# Substitutions in a nanobody against a bacterial oxidoreductase

The target is a bacterial oxidoreductase, or possibly one domain of it: MTALRELMAHDPVALPGSTTLRQAAQRMRDRDIGAVLVLDGDEVVGIATDRDIVVRGVADHDDVAAVRVDEVCTRLLITAGPDDDVDTAVTRMREAAVRRIAVLEDGRPVGVFSLGDAALEQDPGSALADISAAPADS

The starting nanobody, numbered sequentially along its chain: QVQLQESGGGLVQAGGSLRLSCAVSGISVSRAVVYWYRQAPGKQRELVAIINPLGNIYYADSAKGRFTISRDNTKNTVYLQMDNLKPEDTAVYYCNANRDGDSYWGQGTQVTVSS

Predicted starting complex, target first:
């Protein structure tokens, strides 16, 4: 049994919903991450990805300078704890059709877990897992 | 100390309606992700609906348009309104509450839909 804390992205960046897309993208670049958590006050209310910024921000707006991260984020549906079993979390994510979840400890964001993170651990023999784990000599 | 109790199941004719209740004690439903699942004999448990603390809702394809999940924070209860029931909706219905990785299950309530 593998806990989410073993596979999740640690030290998540959490931004106020009023954060602009430029600022969010800068944080993604500076932290080398593809997703940020979106806050309303102290509560995590959504997840915004670099894909969301492109597809929902740039593609949908004539003037992206004023677009906020809360306008493009996916609202949270399910969450998990860091000690949750990875297999259970993946099952719930697939059932609920979500690709990322916030990992919370006492309401505090401690991680972000994605189905991409799970692919290497859950199915090491899959073509995706083989490609990701393959040594450079192939 | 955390307890979930489903009720409201029973026998109903196809096309009929039932409202299931999931009464929760020991935690606040306003702070939990609450799931409805169902399991028919010989089949895998399947997700029906979700409501989360923010009020965001998800329905599985089998439930869309016929079922409505709701929450009453004052009664600490989550409901599943099931309309236009079909024989294939026959199953034991379970609620599950998850709060920060702690997961709690009810014992289930039987729903039987006759043709």
């Amino acid at each position: 049994m593998t806990a989410l804390r073993e596979l999740m992205a640690h030290d998540p960046v959490a931004l106020p919903g009023s954060t602009t897309l430029r600022q969010a993208a800068q944080r993604m670049r500076d932290r080398d991450i593809g997703a940020v958590l979106v806050l309303d006050g102290d509560e995590v209310v959504g997840i915004a990805t670099d894909r969301d910024i492109v597809v929902r921000g740039v593609a949908d707006h004539d003037d992206v300078a004023a677009v906020r991260v809360d306008e493009v984020c996916t609202r949270l549906l399910i969450t998990a704890g860091p000690d949750d079993d990875v297999d259970t979390a993946v099952t719930r994510m697939r059932e609920a059709a979500v690709r990322r979840i916030a990992v919370l400890e006492d309401g505090r964001p401690v991680g972000v877990f994605s189905l991409g993170d799970a692919a290497l651990e859950q199915d090491p023999g899959s073509a995706l897992a083989d490609i990701s784990a393959a040594p450079a000599d192939s | 100390q955390v307890q979930l109790q489903e009720s409201g199941g029973g026998l109903v004719q196809a096309g009929g309606s039932l409202r299931l209740s999931c009464a929760v004690s020991g935690i606040s439903v306003s702070r939990a992700v609450v799931y409805w699942y169902r399991q028919a004999p010989g089949k895998q448990r399947e997700l029906v609906a979700i409501i989360n603390p923010l009020g965001n809702i998800y329905y599985a394809d089998s439930a869309k348009g016929r079922f409505t999940i709701s929450r009453d924070n004052t009664k600490n209860t989550v409901y599943l309104q099931m309309d236009n029931l079909k024989p294939e909706d026959t199953a034991v219905y379970y609620c599950n509450a998850n709060r920060d990785g702690d997961s709690y299950w009810g014992q289930g309530t039987q729903v039987t839909v006759s043709s």

Every structure and binding effect described here is predicted by a model, and none should be taken as an experimental result.

1. The first mutant changes Tyr35 to Thr in the nanobody's CDR1 and Asp100 to Phe in its CDR3. Tyr35 rests against the target's Ile78 and Arg92, while Asp100 hydrogen-bonds to the backbone of target Gly107 and sits near the like charge of target Asp106. Is the pair harmful or helpful? Very harmful, the prediction says, so the starting design stays as the parent, the best design so far. The model cannot place the mutant reliably. Threonine may be too short to replace the ring, though Phe100 could also be responsible.

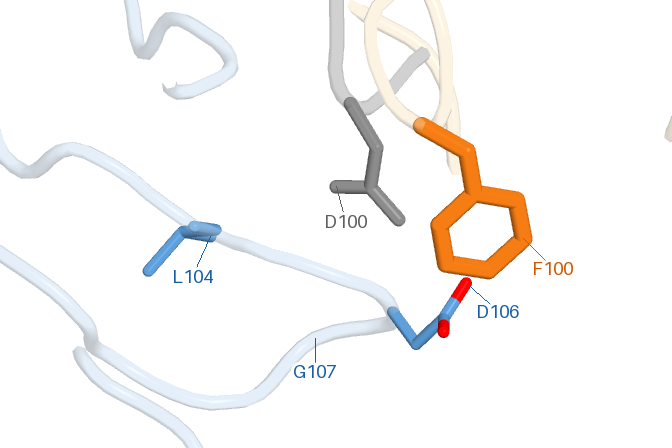
Asp100 to Phe, overlaid on the parent's pose near target Leu104, Asp106 and Gly107, with the old side chain gray, the new one orange and target residues blue. These views use one predicted model apiece and draw its polar contacts as dashes; the description keeps to bonds found in a majority of the models.

2. Now take Asn56 to Ser in CDR2, with Gly101 to Ser in CDR3. Asn56 lies against target Arg75 and hydrogen-bonds to it and to the backbone of target Leu76. Gly101 only grazes the target's Ala80, Gly81 and Asp84. Gain, loss, or wash? A predicted gain, and this mutant becomes the parent. Ser56 keeps the bond to the Leu76 backbone but lets go of Arg75, while Ser101 forms a hydrogen bond to Asp84. That new link to the target loop may account for the gain, although neither substitution is tested alone.

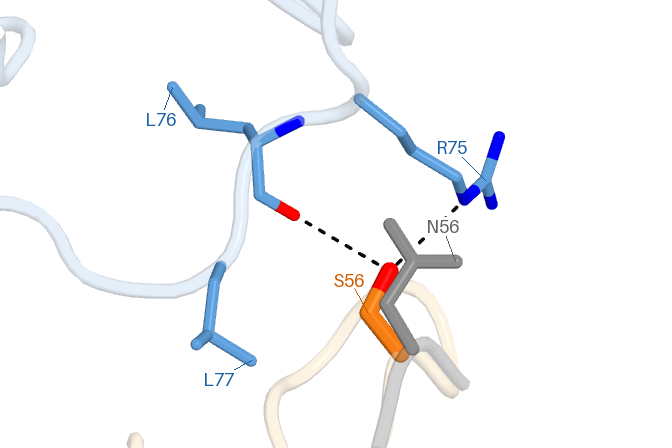
Asn56 to Ser, beside target Arg75, Leu76 and Leu77.

3. Consider Tyr35 to His with Asp100 to Asn. In the parent, Tyr35 contacts target Ile78 and Arg92, and Asp100 remains close to target Asp106. Which direction does predicted binding move? Sharply downward, and the parent stands. No trustworthy pose emerges. Asparagine should relieve the repulsion between the acids, so suspicion falls on histidine, whose smaller, more polar ring may fill the tyrosine's place poorly.

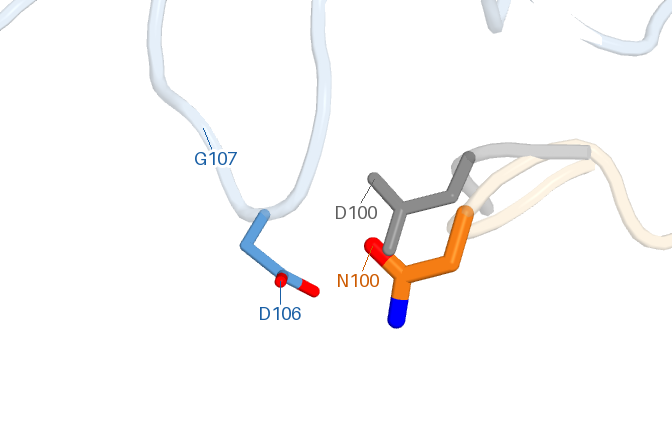
Asp100 to Asn, overlaid on the parent's pose near target Asp106 and Gly107.

4. This mutant changes Ser56 to Val and Asp100 to Pro. Ser56 hydrogen-bonds to the backbone of target Leu76, and Asp100 faces target Asp106. How does it bind compared with the parent? More tightly, by prediction, and both substitutions carry forward into a new parent. Val56 nestles against target Arg75 and Leu77, and Pro100 against target Ala80.

The effects spread. The nanobody's Leu47 reaches target Ala96, Ser101 bonds to target Asp84 through the backbone, and Ser103 bonds to target Arg92. Meanwhile the nanobody's Ile50 leaves target Ile78, and its Tyr58 and Asn98 lose hydrogen bonds to the target's Glu95 backbone and Arg92, respectively. Added nonpolar contact, relief from repulsion and a stiffer CDR3 could all contribute.

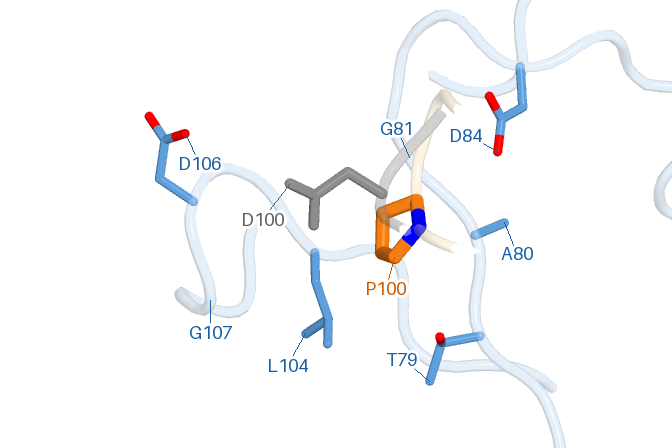
Asp100 to Pro, with the target's Thr79 to Gly81, Asp84, Leu104, Asp106 and Gly107.

5. Take Ile50 to Val and Val56 to Thr, both in CDR2. Both old side chains touch target Leu77, and Val56 also touches target Arg75. Are these conservative changes harmful or helpful? Strongly harmful in the model, and the parent is kept. Val50 has no consistent contact with the target, and Thr56 retains only Leu77. Shortening one side chain and making the other polar probably thins the hydrophobic cover over this loop.

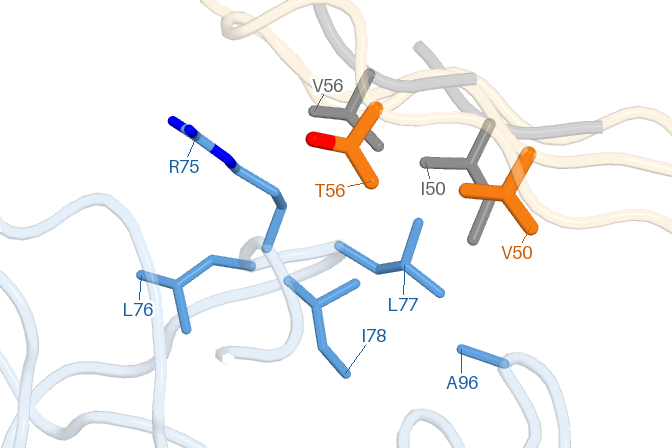
Ile50 to Val and Val56 to Thr, with the target's Arg75 to Ile78 and Ala96.

6. Suppose we change Val56 to Tyr and Pro100 to Met. The valine lies on target Arg75 and Leu77, the proline on target Ala80. Gain, loss, or wash? A large computed loss, so neither is adopted. Tyr56 touches Arg75 and Leu76 but misses Leu77, and Met100 merely brushes the target's Gly81, Asp84 and Asp106. The nanobody's Leu47 also loses target Ala96. The larger side chains seem to miss the spots that the compact ones fill.

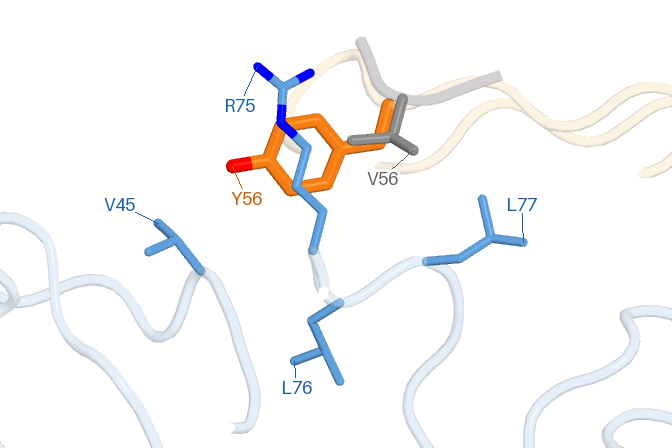
Val56 to Tyr, beside target Val45, Arg75, Leu76 and Leu77.

7. Here the substitutions are Ile50 to Leu and Pro100 to Lys, at residues that contact target Leu77 and Ala80, respectively. Which way does modelled binding go? Far down, leaving the parent in place. The mutant has no dependable pose, so contacts cannot explain the result. Leucine branches differently from isoleucine and lysine lacks proline's rigidity, and either difference might disturb the fit.

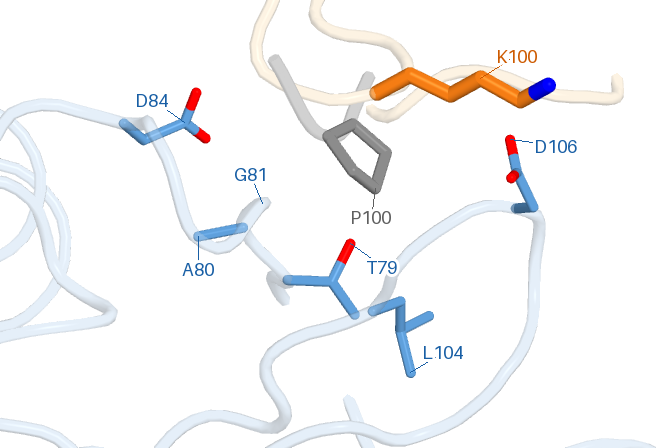
Pro100 to Lys, overlaid on the parent's pose near target Ala80, Asp84 and Asp106.

8. Consider Leu54 to Phe in CDR2, with Ser101 to Arg. Leu54 leans on Val45 in a target strand, and Ser101 makes its backbone hydrogen bond with target Asp84. How does this mutant compare with the parent? It is expected to bind more weakly, and is set aside. Phe54 keeps Val45 and adds target Glu43, while Arg101 preserves the backbone bond without forming a salt bridge. Elsewhere the nanobody's Asn98 regains its bond to target Arg92, but Ser103 loses its own, and Leu47 leaves target Ala96. The added bulk may shift the nanobody on the target's helix.

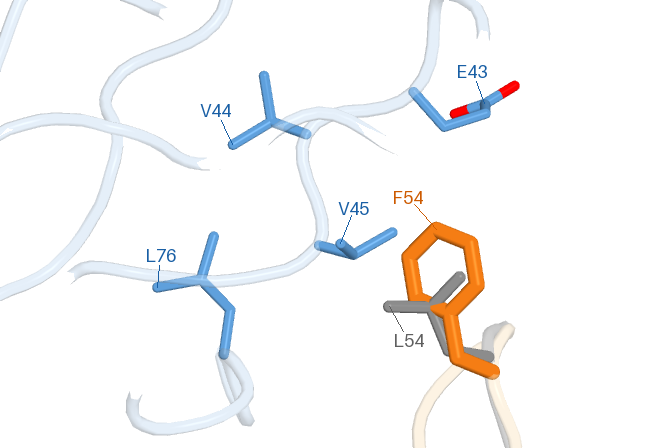
Leu54 to Phe, beside target Glu43, Val44, Val45 and Leu76.

9. Now we have Tyr35 to Leu and Val56 to Ile. In this parent, Tyr35 touches target Ile78 and Arg92 and also hydrogen-bonds to the arginine, while Val56 covers target Arg75 and Leu77. Harmful or helpful? Very harmful, apparently: predicted binding falls, and the parent stays. The model finds no convincing arrangement for the complex. Leucine offers neither an aromatic face nor a hydroxyl, which may matter, and the effect of Ile56 cannot be separated from that.

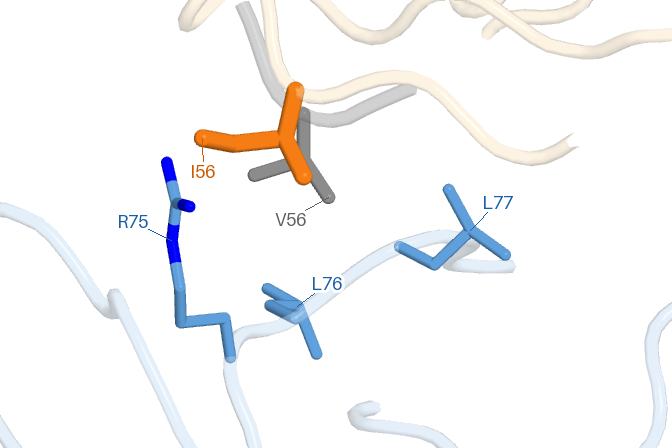
Val56 to Ile, overlaid on the parent's pose near target Arg75, Leu76 and Leu77.

10. This mutant pairs Asn52 to Leu in CDR2 with Pro100 to Arg. Asn52 hydrogen-bonds to the backbone of target Leu76 and Leu77 and lies against the latter. Pro100 sits on target Ala80. Gain, loss, or wash? A heavy predicted loss, with no change of parent. The pose becomes uncertain. A leucine side chain cannot hydrogen-bond, so it could leave the target's backbone without a partner, and replacing the proline may add to the cost.

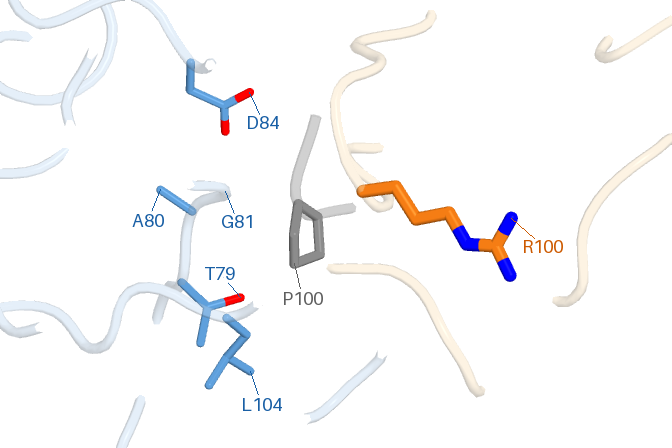
Pro100 to Arg, overlaid on the parent's pose near target Thr79, Ala80, Gly81 and Asp84.

11. Take Tyr35 to Ile with Val56 to Met. Tyr35 spans target Ile78 and Arg92, and Val56 spans target Arg75 and Leu77. Where does computed binding move? Steeply downward, and we keep the parent. Again the nanobody cannot be positioned with confidence. Like leucine, isoleucine supplies hydrophobic bulk without tyrosine's reach or hydroxyl. That is a plausible cause, so we learn little about Met56 itself.

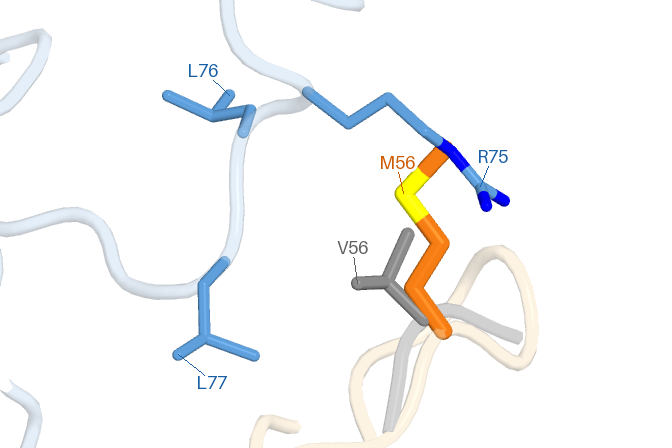
Val56 to Met, overlaid on the parent's pose near target Arg75, Leu76 and Leu77.

12. Suppose we combine Tyr58 to Lys in CDR2 with Pro100 to Lys. Tyr58 lies across target Leu77 and Ala96, and Pro100 meets target Ala80. How does the mutant bind relative to the parent? Much more weakly in the prediction, so it is dropped. Lys58 still touches both of the tyrosine's partners, and Lys100 trades Ala80 for a salt bridge with target Asp106. The nanobody's Ile50 takes over from Leu47 at target Ala96, and Ser101 loses its backbone bond to target Asp84. An exposed salt bridge often earns little, and here it probably cannot repay the loss of the aromatic ring and the CDR3 contacts.

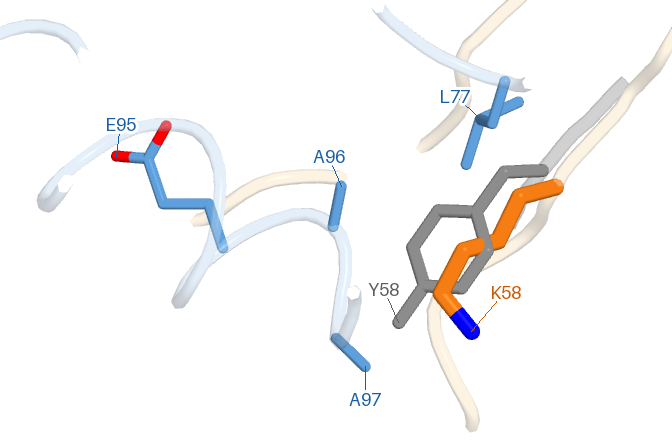
Tyr58 to Lys, beside target Leu77, Glu95, Ala96 and Ala97.

13. Consider Asn96 to Asp and Asn98 to Asp, both in CDR3. Asn96 hydrogen-bonds to target Arg92, and Asn98 rests against the same arginine. Is the change harmful or helpful? Severely harmful, according to the model, and the parent remains. No reliable pose shows the acids pairing with Arg92. Charged groups are costly to strip of water, and these may also repel each other or the target's acidic residues.

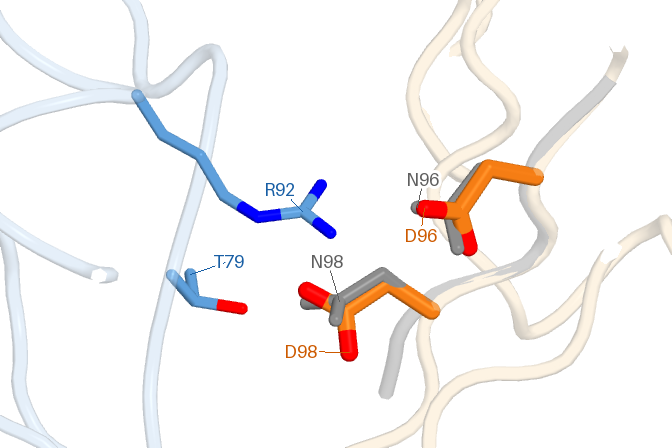
Asn96 to Asp and Asn98 to Asp, overlaid on the parent's pose near target Thr79 and Arg92.

14. Here we change Tyr35 to Leu and Asn96 to Thr. Both old residues hydrogen-bond to target Arg92, and the tyrosine also touches target Ile78. Gain, loss, or wash? A large modelled loss, and the parent is retained. The model does not settle on a placement. Disturbing both partners probably loosens the hold on Arg92, though Leu35 also appears in mutant 9, so Thr96 need not be at fault.

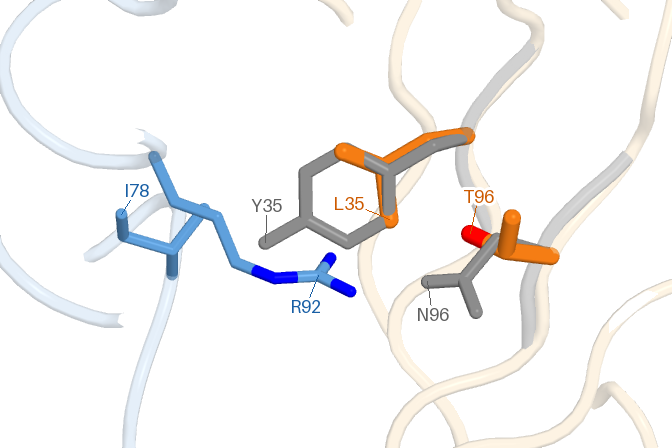
Tyr35 to Leu and Asn96 to Thr, overlaid on the parent's pose near target Ile78 and Arg92.

15. Take Leu54 to Val with Ser101 to Asp. Leu54 contacts target Val45, and Ser101 has its backbone bond to target Asp84. Which direction does predicted binding take? Sharply downward, so the parent holds. There is no credible pose to inspect. Valine may fall short of Val45, and Asp101 would bring a negative charge close to Asp84.

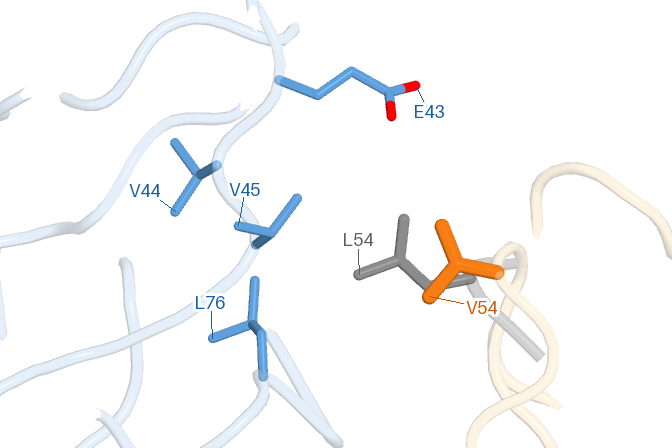
Leu54 to Val, overlaid on the parent's pose near target Glu43, Val44, Val45 and Leu76.

The best design overall is mutant 4, which has a confidently modelled interface and is predicted to bind far better than the start. It carries Asn56 to Val (by way of serine), Asp100 to Pro and Gly101 to Ser.

Its sequence is: QVQLQESGGGLVQAGGSLRLSCAVSGISVSRAVVYWYRQAPGKQRELVAIINPLGVIYYADSAKGRFTISRDNTKNTVYLQMDNLKPEDTAVYYCNANRPSDSYWGQGTQVTVSS

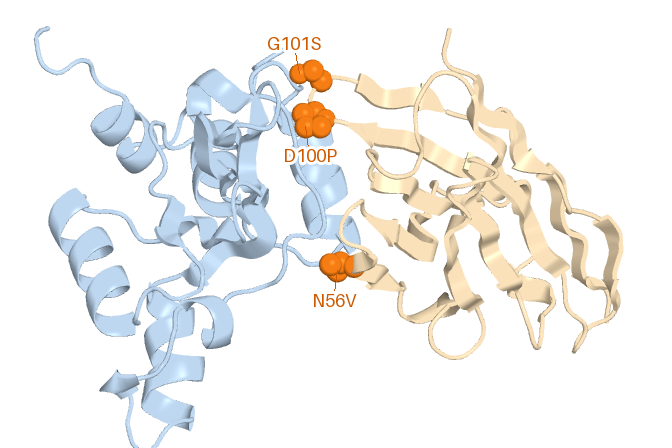
The final complex, with the target pale blue, the nanobody pale orange and the side chains that differ from the start as orange spheres.

So what does this target want from a binder? Along its loop from Arg75 to Ile78, the predictions favor close nonpolar cover from the nanobody's Val33, Tyr35, Ile50, Val56 and Tyr58, with the amide of Asn52 satisfying the loop's backbone. The nanobody's Leu54 adds a medium-sized hydrophobic contact with target Val45.

On the target's helix, they favor neutral hydrogen-bonding partners for Arg92, namely the nanobody's Tyr35, Asn96 and Ser103, with Asn98 alongside. The framework helps too: Tyr37 hydrogen-bonds to target Glu95, Arg45 forms a salt bridge with it, and Leu47 covers it and target Ala96. Near the target's Ala80 and Asp84, the preference is for compact, uncharged residues, proline at nanobody position 100 and serine at 101.

The predictions argue against replacing Tyr35, since every mutant that does so loses a reliable pose. They also disfavor reshaping Ile50, making Asn52 nonpolar, enlarging Val56, putting long side chains at position 100, and adding charges to CDR3 simply because an opposite charge lies nearby. Because the substitutions all come in pairs, each preference for a single position remains an inference.